Engineer: The target is a DUF6966 domain-containing protein from Hyphomicrobiales, possibly a single domain of it.

Target sequence: MPLHPDILRFASALRELETHLCANDAPHWAHHIARCAASIEQSDYYGVERFLGLFGGMGSLNDLILHRNGQMLTTENDELRTLLTRSYEMADALRRERL

Starting nanobody, numbered sequentially along the chain: QVQLQESGGGLVQAGGSLRLSCAASGITISNKAMAWYRQTPGKQRERIAIIYPTGTTFYVDSVKGRFTISRDDAKNTMYLQMNSLIPEDTAVYYCNLIVSRGGTATHFWGRGTQVTVSS

Structure prediction before any mutation:
Amino acid sequence: MPLHPDILRFASALRELETHLCANDAPHWAHHIARCAASIEQSDYYGVERFLGLFGGMGSLNDLILHRNGQMLTTENDELRTLLTRSYEMADALRRERL
Amino acid sequence: QVQLQESGGGLVQAGGSLRLSCAASGITISNKAMAWYRQTPGKQRERIAIIYPTGTTFYVDSVKGRFTISRDDAKNTMYLQMNSLIPEDTAVYYCNLIVSRGGTATHFWGRGTQVTVSS
């Protein structure tokens, strides 16, 4: 059975976010995102809750600032905020629809 | 063997246009992010545009509204349409392909193509 379009859109957004993190020296966060994406691609709703769980508390995904060689990556951090906001909104909508 | 080959560079008058192409071989671009970088002597390479497989794009402010990144996955090629060129756009332009695996990224690079904008 094919995945619902909204789930496919979310999985794609997570894979874009993963790519951005990989490219900008955040492999541990990229790995967490990849695990969420894999779950969603297999229709496992827990991937949504796993992703939303990354935003809680100090040192969460929400606090991530991308650096390279000790230097803040201004452009890439702005892009990160855009990708995070899109992915969070998709996840939150999916969570609300399943409740 | 992954290869990226840029073309379309050259000398152009200020206000003119160029279209850069980046043809990939040895790898399919369809599920991968691609970007254009540029570099002037004595400075670090600057990523000026990126395009994701979904069509999502980002640009740096200095080219926004003037440059357009695009992709044709069937031709395994990425493009950069450069309009309203100014002398400050003079640089070597590099094609970049990003492959993500297991939380890390591998970057493939073209050899670069020179763009020179004369006043």

Every structure and binding outcome here is a computed prediction, and none is measured.

In the first trial, in what direction, if any, would threonine 56 to tryptophan in the binder move binding?

Analyst: Sharply downward, by prediction. Thr56, in CDR2, sits at the edge of contact with the target's Glu16 and Arg86. With tryptophan there is no reliable bound structure, so I can only infer that the bulky ring fits poorly beside these charged residues.

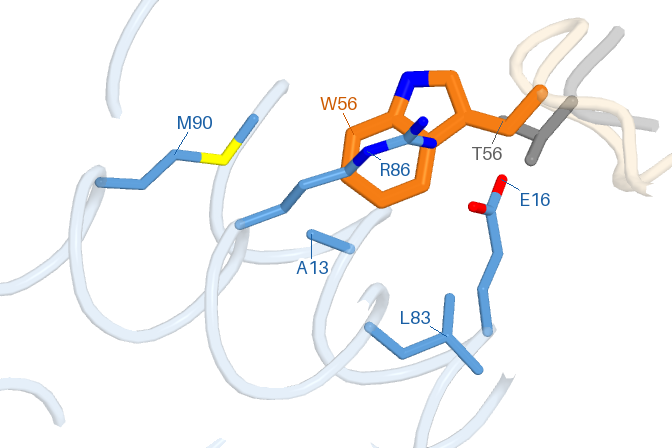
Threonine 56 to tryptophan near the target's Glu16, Leu83 and Arg86, with the old side chain gray, the new one orange and target residues blue. Only one of the repeated predictions is pictured each time, with dashes for its possible hydrogen bonds; some don't hold up in repeat predictions, and the text doesn't count them.

Engineer: Estimate whether serine 100 to threonine improves, impairs or maintains binding.

Analyst: It likely improves it, and this becomes the template, the best design so far, on which later trials build. Ser100 in CDR3 hydrogen-bonds to the target's Thr19 and rests against Cys22. Threonine keeps both contacts and also presses against the target's Glu18 and Thr19, so its extra methyl plausibly fills space without sacrificing the hydroxyl. The binder's Ile98 also reaches Thr19 and its Gly103 backbone bonds to Glu18, while its Ala105 leaves the target's Ala23.

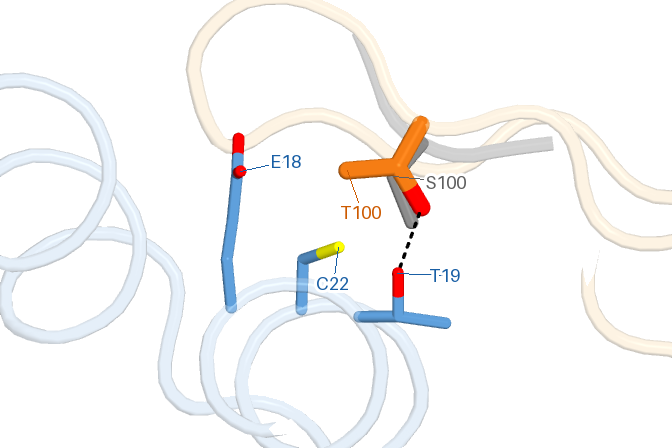
Serine 100 to threonine beside the target's Glu18, Thr19 and Cys22.

Engineer: Label the proline 53 to serine variant as gain, loss or neutral.

Analyst: Neutral in the prediction, so the template stays. Neither residue at this CDR2 position keeps hold of the target. Elsewhere, the binder's Ala105 regains the target's Ala23, Ile98 leaves Thr19, and Thr100 loses its Glu18 contact and its hydrogen bond to Thr19. Those contacts seem to shift at little cost.

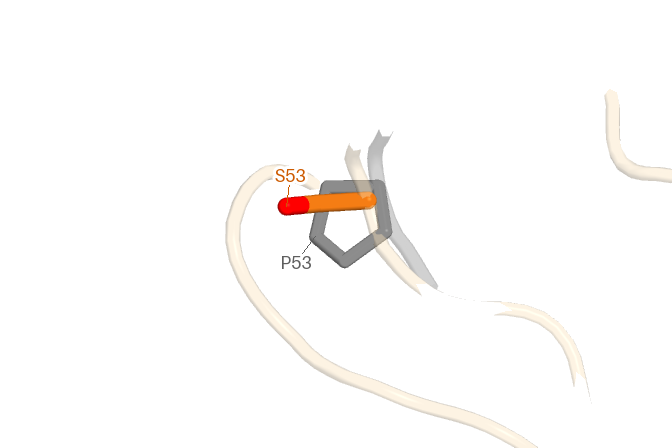
Proline 53 to serine, with no target residue close enough to be drawn.

Engineer: Which direction does affinity move with tyrosine 52 to asparagine?

Analyst: Predicted affinity falls a long way. Tyr52 in CDR2 lies against the target's Glu16 and Thr19 and hydrogen-bonds to His20. Asparagine leaves no dependable model of the complex. It can form hydrogen bonds too, but probably lacks the reach and nonpolar surface to cover this stretch of helix.

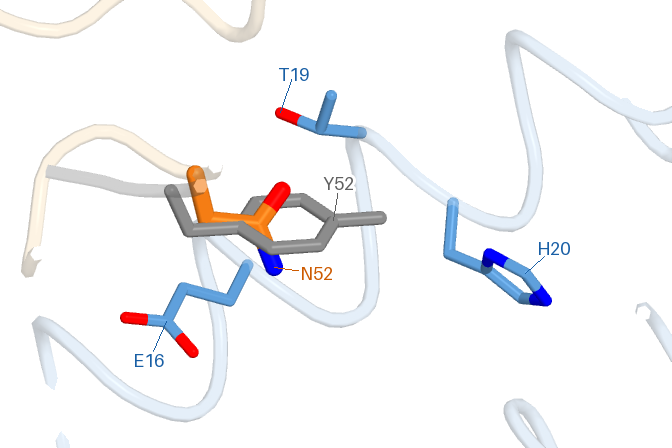
Tyrosine 52 to asparagine beside the target's Glu16, Thr19 and His20.

Engineer: What happens to binding if we go with tyrosine 52 to leucine plus threonine 54 to leucine?

Analyst: It is predicted to be roughly unchanged, and we keep the template. Leu52 gives up the target's Thr19 and His20, but touches Glu16 and Leu83. Leu54 lies against the target's Ser12 and Glu16 as threonine does, and bonds to Glu16 through its backbone, as the binder's Gly55 now does too. The CDR3 contacts shift as they do with Ser53. New nonpolar contact and backbone bonds may offset the lost ring, though the two replacements can't be separated.

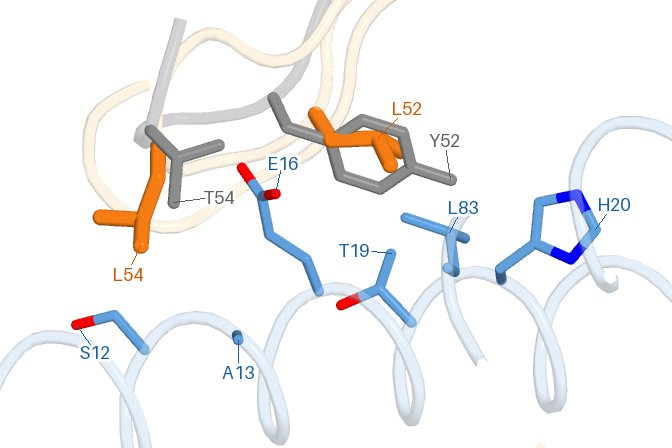
Tyrosine 52 to leucine and threonine 54 to leucine near the target's Ser12, Glu16, Thr19, His20 and Leu83.

Engineer: Pick the word for binding with glycine 103 to threonine: stronger or weaker?

Analyst: Neither; it is modelled as about equal, and the template stands. The Gly103 backbone in CDR3 bonds to the target's Glu18, whereas threonine leans on Pro27 and His31. The same shifts recur at the binder's Ile98, Thr100 and Ala105. It looks like an even trade of contacts.

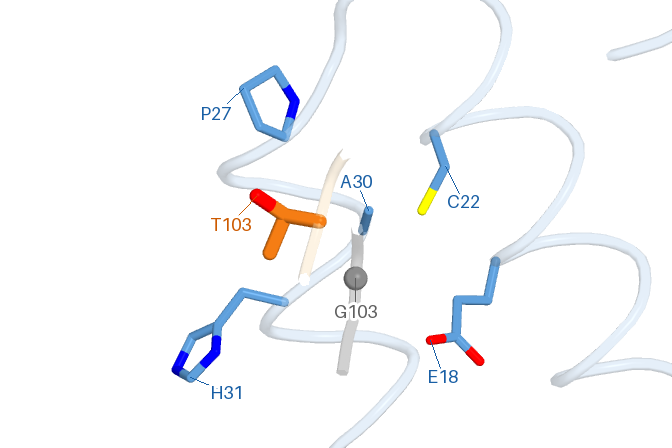
Glycine 103 to threonine near the target's Glu18, Pro27 and His31.

Engineer: Which way, if any, would arginine 101 to serine together with alanine 105 to tyrosine move binding?

Analyst: Far downward, according to the prediction. In CDR3, residue 101 only grazes the target's Glu18 either way. Ala105 rests on the target's Cys22, and tyrosine covers Ala23 as well. The binder's Thr100 loses its Glu18 contact and Thr19 hydrogen bond, but neutral variants lose those too, so the contacts don't explain the drop. Either replacement, or both, could be responsible.

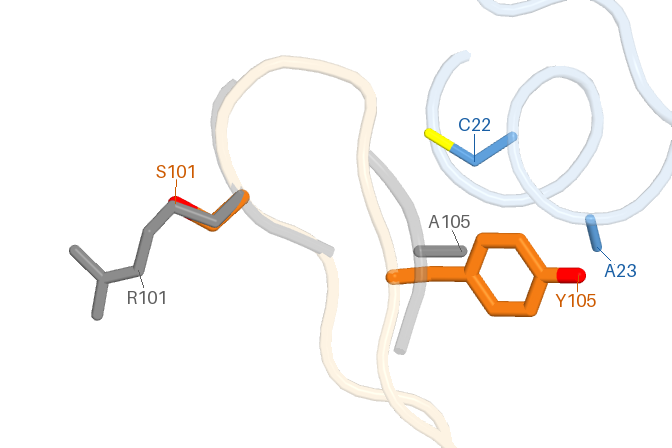
Arginine 101 to serine and alanine 105 to tyrosine, with the target's Cys22 and Ala23.

Engineer: Does threonine 54 to aspartate improve, impair or maintain binding?

Analyst: It likely impairs it severely. Thr54 touches the target's Ser12 and Glu16 and hydrogen-bonds to Glu16. The aspartate variant settles into no convincing binding position. Repulsion is a reasonable inference, since it would put one negative carboxylate next to another.

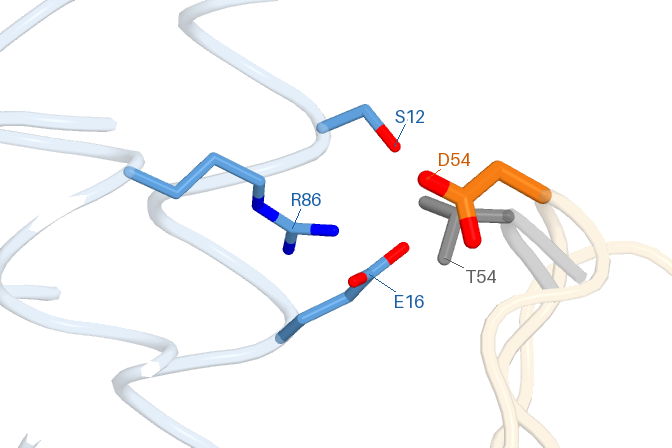
Threonine 54 to aspartate near the target's Ser12, Glu16 and Arg86.

Engineer: Is glycine 102 to aspartate a gain, a loss or neutral?

Analyst: A predicted gain, and the new template. Gly102 in CDR3 only skims the target's Glu18, His31 and Ala34, while Asp102 hydrogen-bonds to His31. That may anchor a loosely held part of the loop. Aspartate is also less flexible than glycine, which could help.

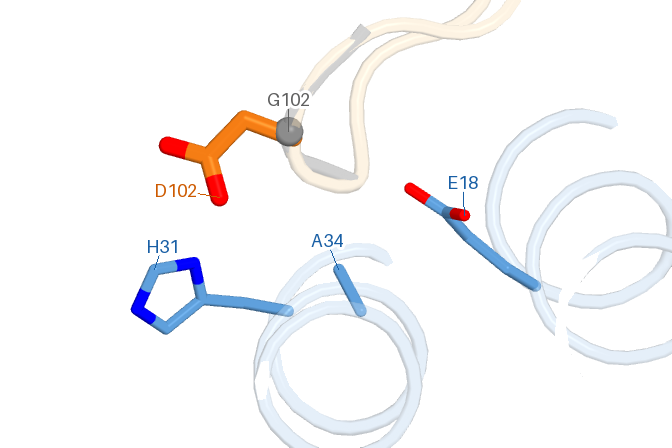
Glycine 102 to aspartate near the target's Glu18, His31 and Ala34.

Engineer: With Asp102 in the binder, which direction does affinity move with proline 53 to serine?

Analyst: Nowhere; predicted affinity stays put, as does the template. Again neither residue makes lasting contact with the target, and the loop seems able to do without proline's rigidity.

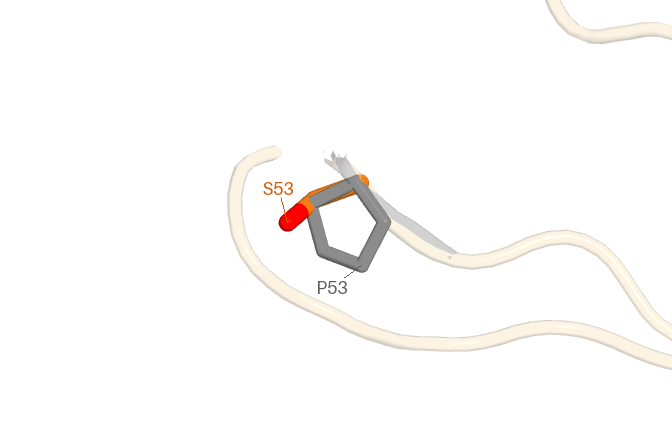
Proline 53 to serine, with no target residue within drawing distance.

Engineer: What happens if we go with histidine 107 to glutamine?

Analyst: Nothing much to computed binding, so we don't keep it. Both polar side chains merely brush the target's Ala23, suggesting that this CDR3 position contributes little.

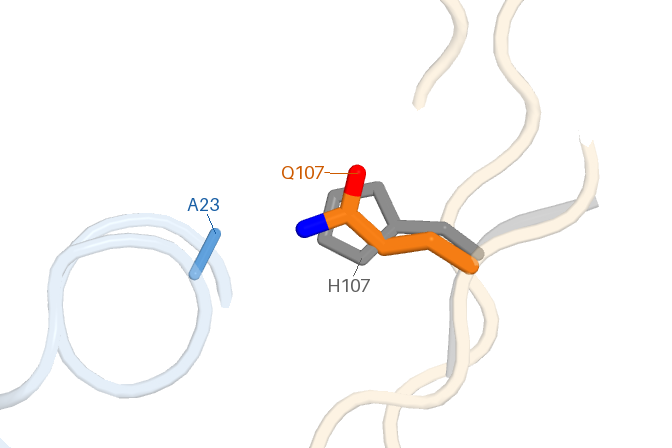
Histidine 107 to glutamine near the target's Ala23.

Engineer: Stronger or weaker with alanine 105 to serine?

Analyst: Weaker, in the prediction. The binder's Ala105 sits snugly against the target's Cys22, and serine hardly reaches it. A methyl suits that fairly nonpolar spot, whereas a hydroxyl probably gives up water without finding a partner.

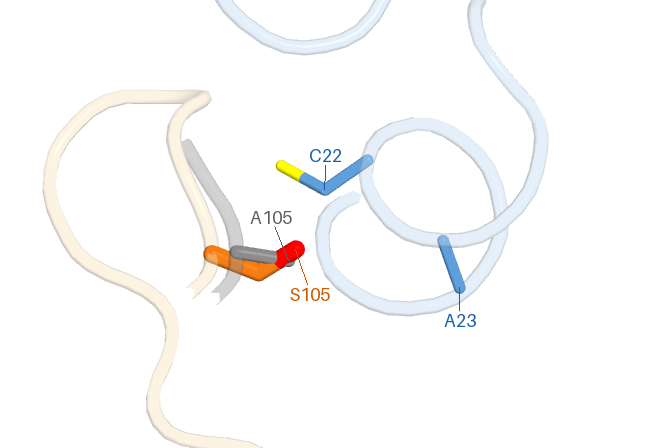
Alanine 105 to serine beside the target's Cys22 and Ala23.

Engineer: In what direction, if any, would tyrosine 52 to valine move binding?

Analyst: Steeply downward, as modelled. No trustworthy complex emerges to replace tyrosine's contacts with the target's Glu16, Thr19 and His20. Valine is nonpolar like leucine, but shorter, so reach may matter as well as greasiness. The comparison is imperfect, because Leu52 comes paired with Leu54.

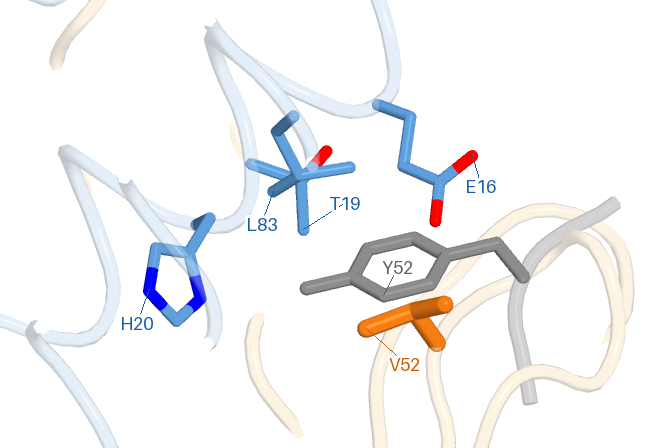
Tyrosine 52 to valine near the target's Glu16, Thr19, His20 and Leu83.

Engineer: Estimate whether phenylalanine 58 to asparagine improves, impairs or maintains binding.

Analyst: It likely impairs it greatly. Phe58 in CDR2 lies across the target's Glu79, Thr82 and Leu83, and with asparagine the prediction cannot place the binder with any certainty. A small polar amide presumably can't substitute for a broad ring covering leucine and the carbon atoms of its neighbours.

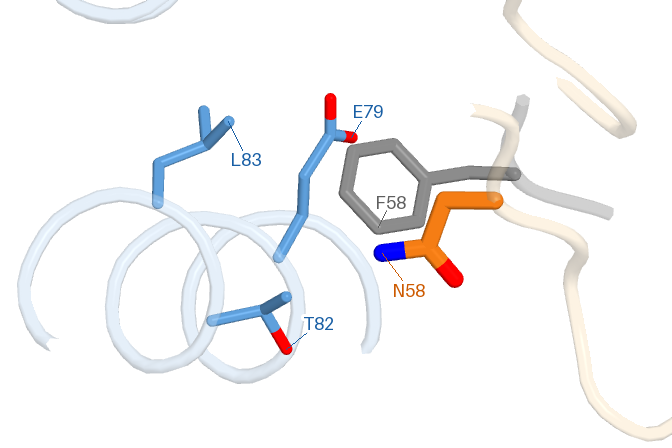
Phenylalanine 58 to asparagine beside the target's Glu79, Thr82 and Leu83.

Engineer: Label proline 53 to serine combined with threonine 54 to glycine: gain, loss or neutral?

Analyst: A computed gain, and the template now carries both. Ser53 comes just within reach of the target's Glu16. Gly54 gives up threonine's contact with the target's Ser12 and bonds to Glu16 through its backbone. The backbones of the binder's Gly55 and Thr56 join in, and its Tyr52 settles against the target's His20.

Glycine's flexibility plausibly lets the loop turn its backbone NH groups toward the carboxylate. Ser53 alone is neutral, which points to Gly54, but glycine may still need serine beside it.

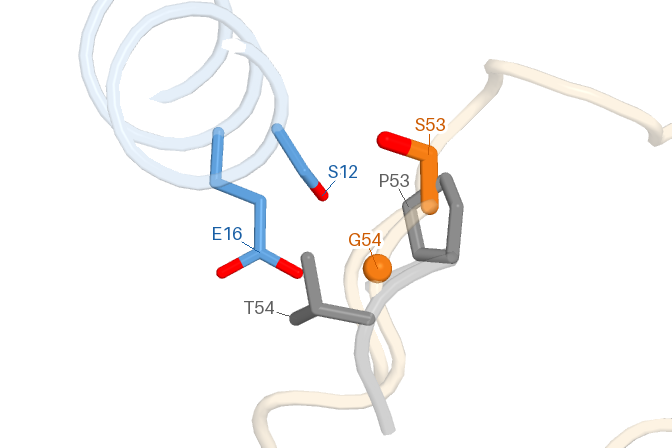
Proline 53 to serine and threonine 54 to glycine near the target's Ser12 and Glu16.

Engineer: Which direction does affinity move with threonine 104 to arginine?

Analyst: It is expected to stay put, so the template holds. Thr104 in CDR3 makes only glancing contact with the target's Cys22, while arginine lies against Pro27. That contact may be too marginal to repay holding a long, flexible side chain still.

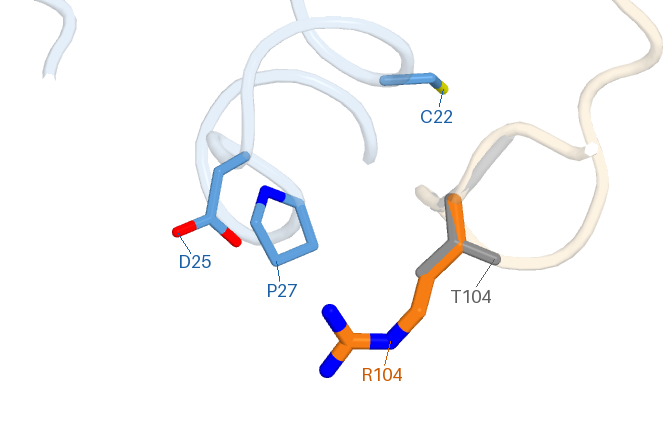
Threonine 104 to arginine near the target's Cys22, Asp25 and Pro27.

Engineer: What happens to binding if we go with glycine 103 to isoleucine?

Analyst: Predicted binding gets weaker. In this template, the backbones of Asp102 and Gly103 both bond to the target's His31. Isoleucine presses on the target's Pro27 and His31, but those bonds disappear. Threonine is neutral here in an earlier template without Asp102, so the cost may come from isoleucine's greater bulk or from disturbing the newer hold on His31.

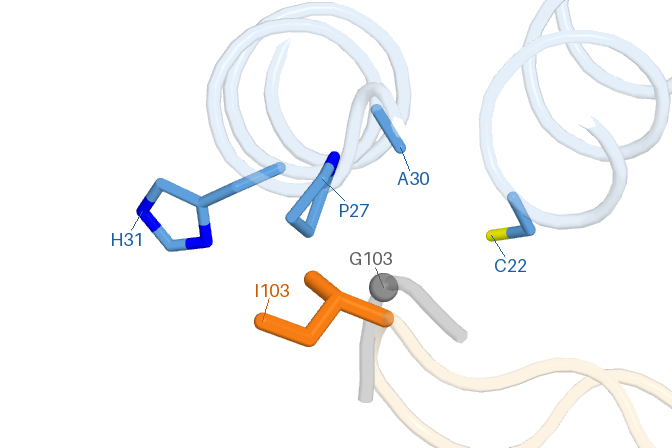
Glycine 103 to isoleucine near the target's Cys22, Pro27, Ala30 and His31.

Engineer: Which design is best overall?

Analyst: The template with proline 53 to serine, threonine 54 to glycine, serine 100 to threonine and glycine 102 to aspartate. It is predicted to bind far better than the starting nanobody, with a confidently modelled interface.

Final sequence: QVQLQESGGGLVQAGGSLRLSCAASGITISNKAMAWYRQTPGKQRERIAIIYSGGTTFYVDSVKGRFTISRDDAKNTMYLQMNSLIPEDTAVYYCNLIVTRDGTATHFWGRGTQVTVSS

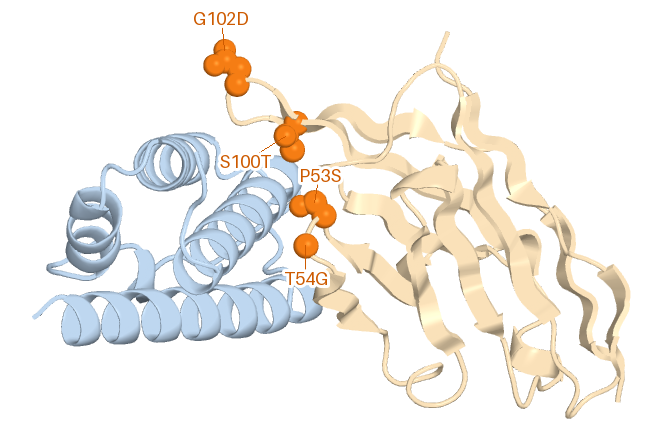
The whole final complex, with the target pale blue, the binder pale orange and the side chains that differ from the start as orange spheres.

Engineer: What does this target want from a binder?

Analyst: The predictions favor large side chains with nonpolar surface against its helices: the binder's Tyr52 on the target's Glu16, Thr19 and His20, and Phe58 on Glu79, Thr82 and Leu83. Between them, they favor a flexible turn, with the backbones of Gly54, Gly55 and Thr56 bonding to the target's Glu16, and the Thr56 side chain to Glu16 and Arg86. The binder's framework Arg47 forms a salt bridge with the target's Glu79, though no trial tests it.

In CDR3 they favor compact residues: Thr100 against the target's Thr19 and Cys22, and Ala105 against Cys22 and Ala23. The binder's Asp102 and Gly103 hold the target's His31, both through the backbone in the final model, so loop shape may matter more than charge. Binder positions 53, 104 and 107 tolerate the replacements tried.

In the binder, the predictions argue against asparagine or valine at 52, asparagine at 58, negative charge at 54, tryptophan at 56, isoleucine at 103, serine at 105, and the pairing of Ser101 with Tyr105.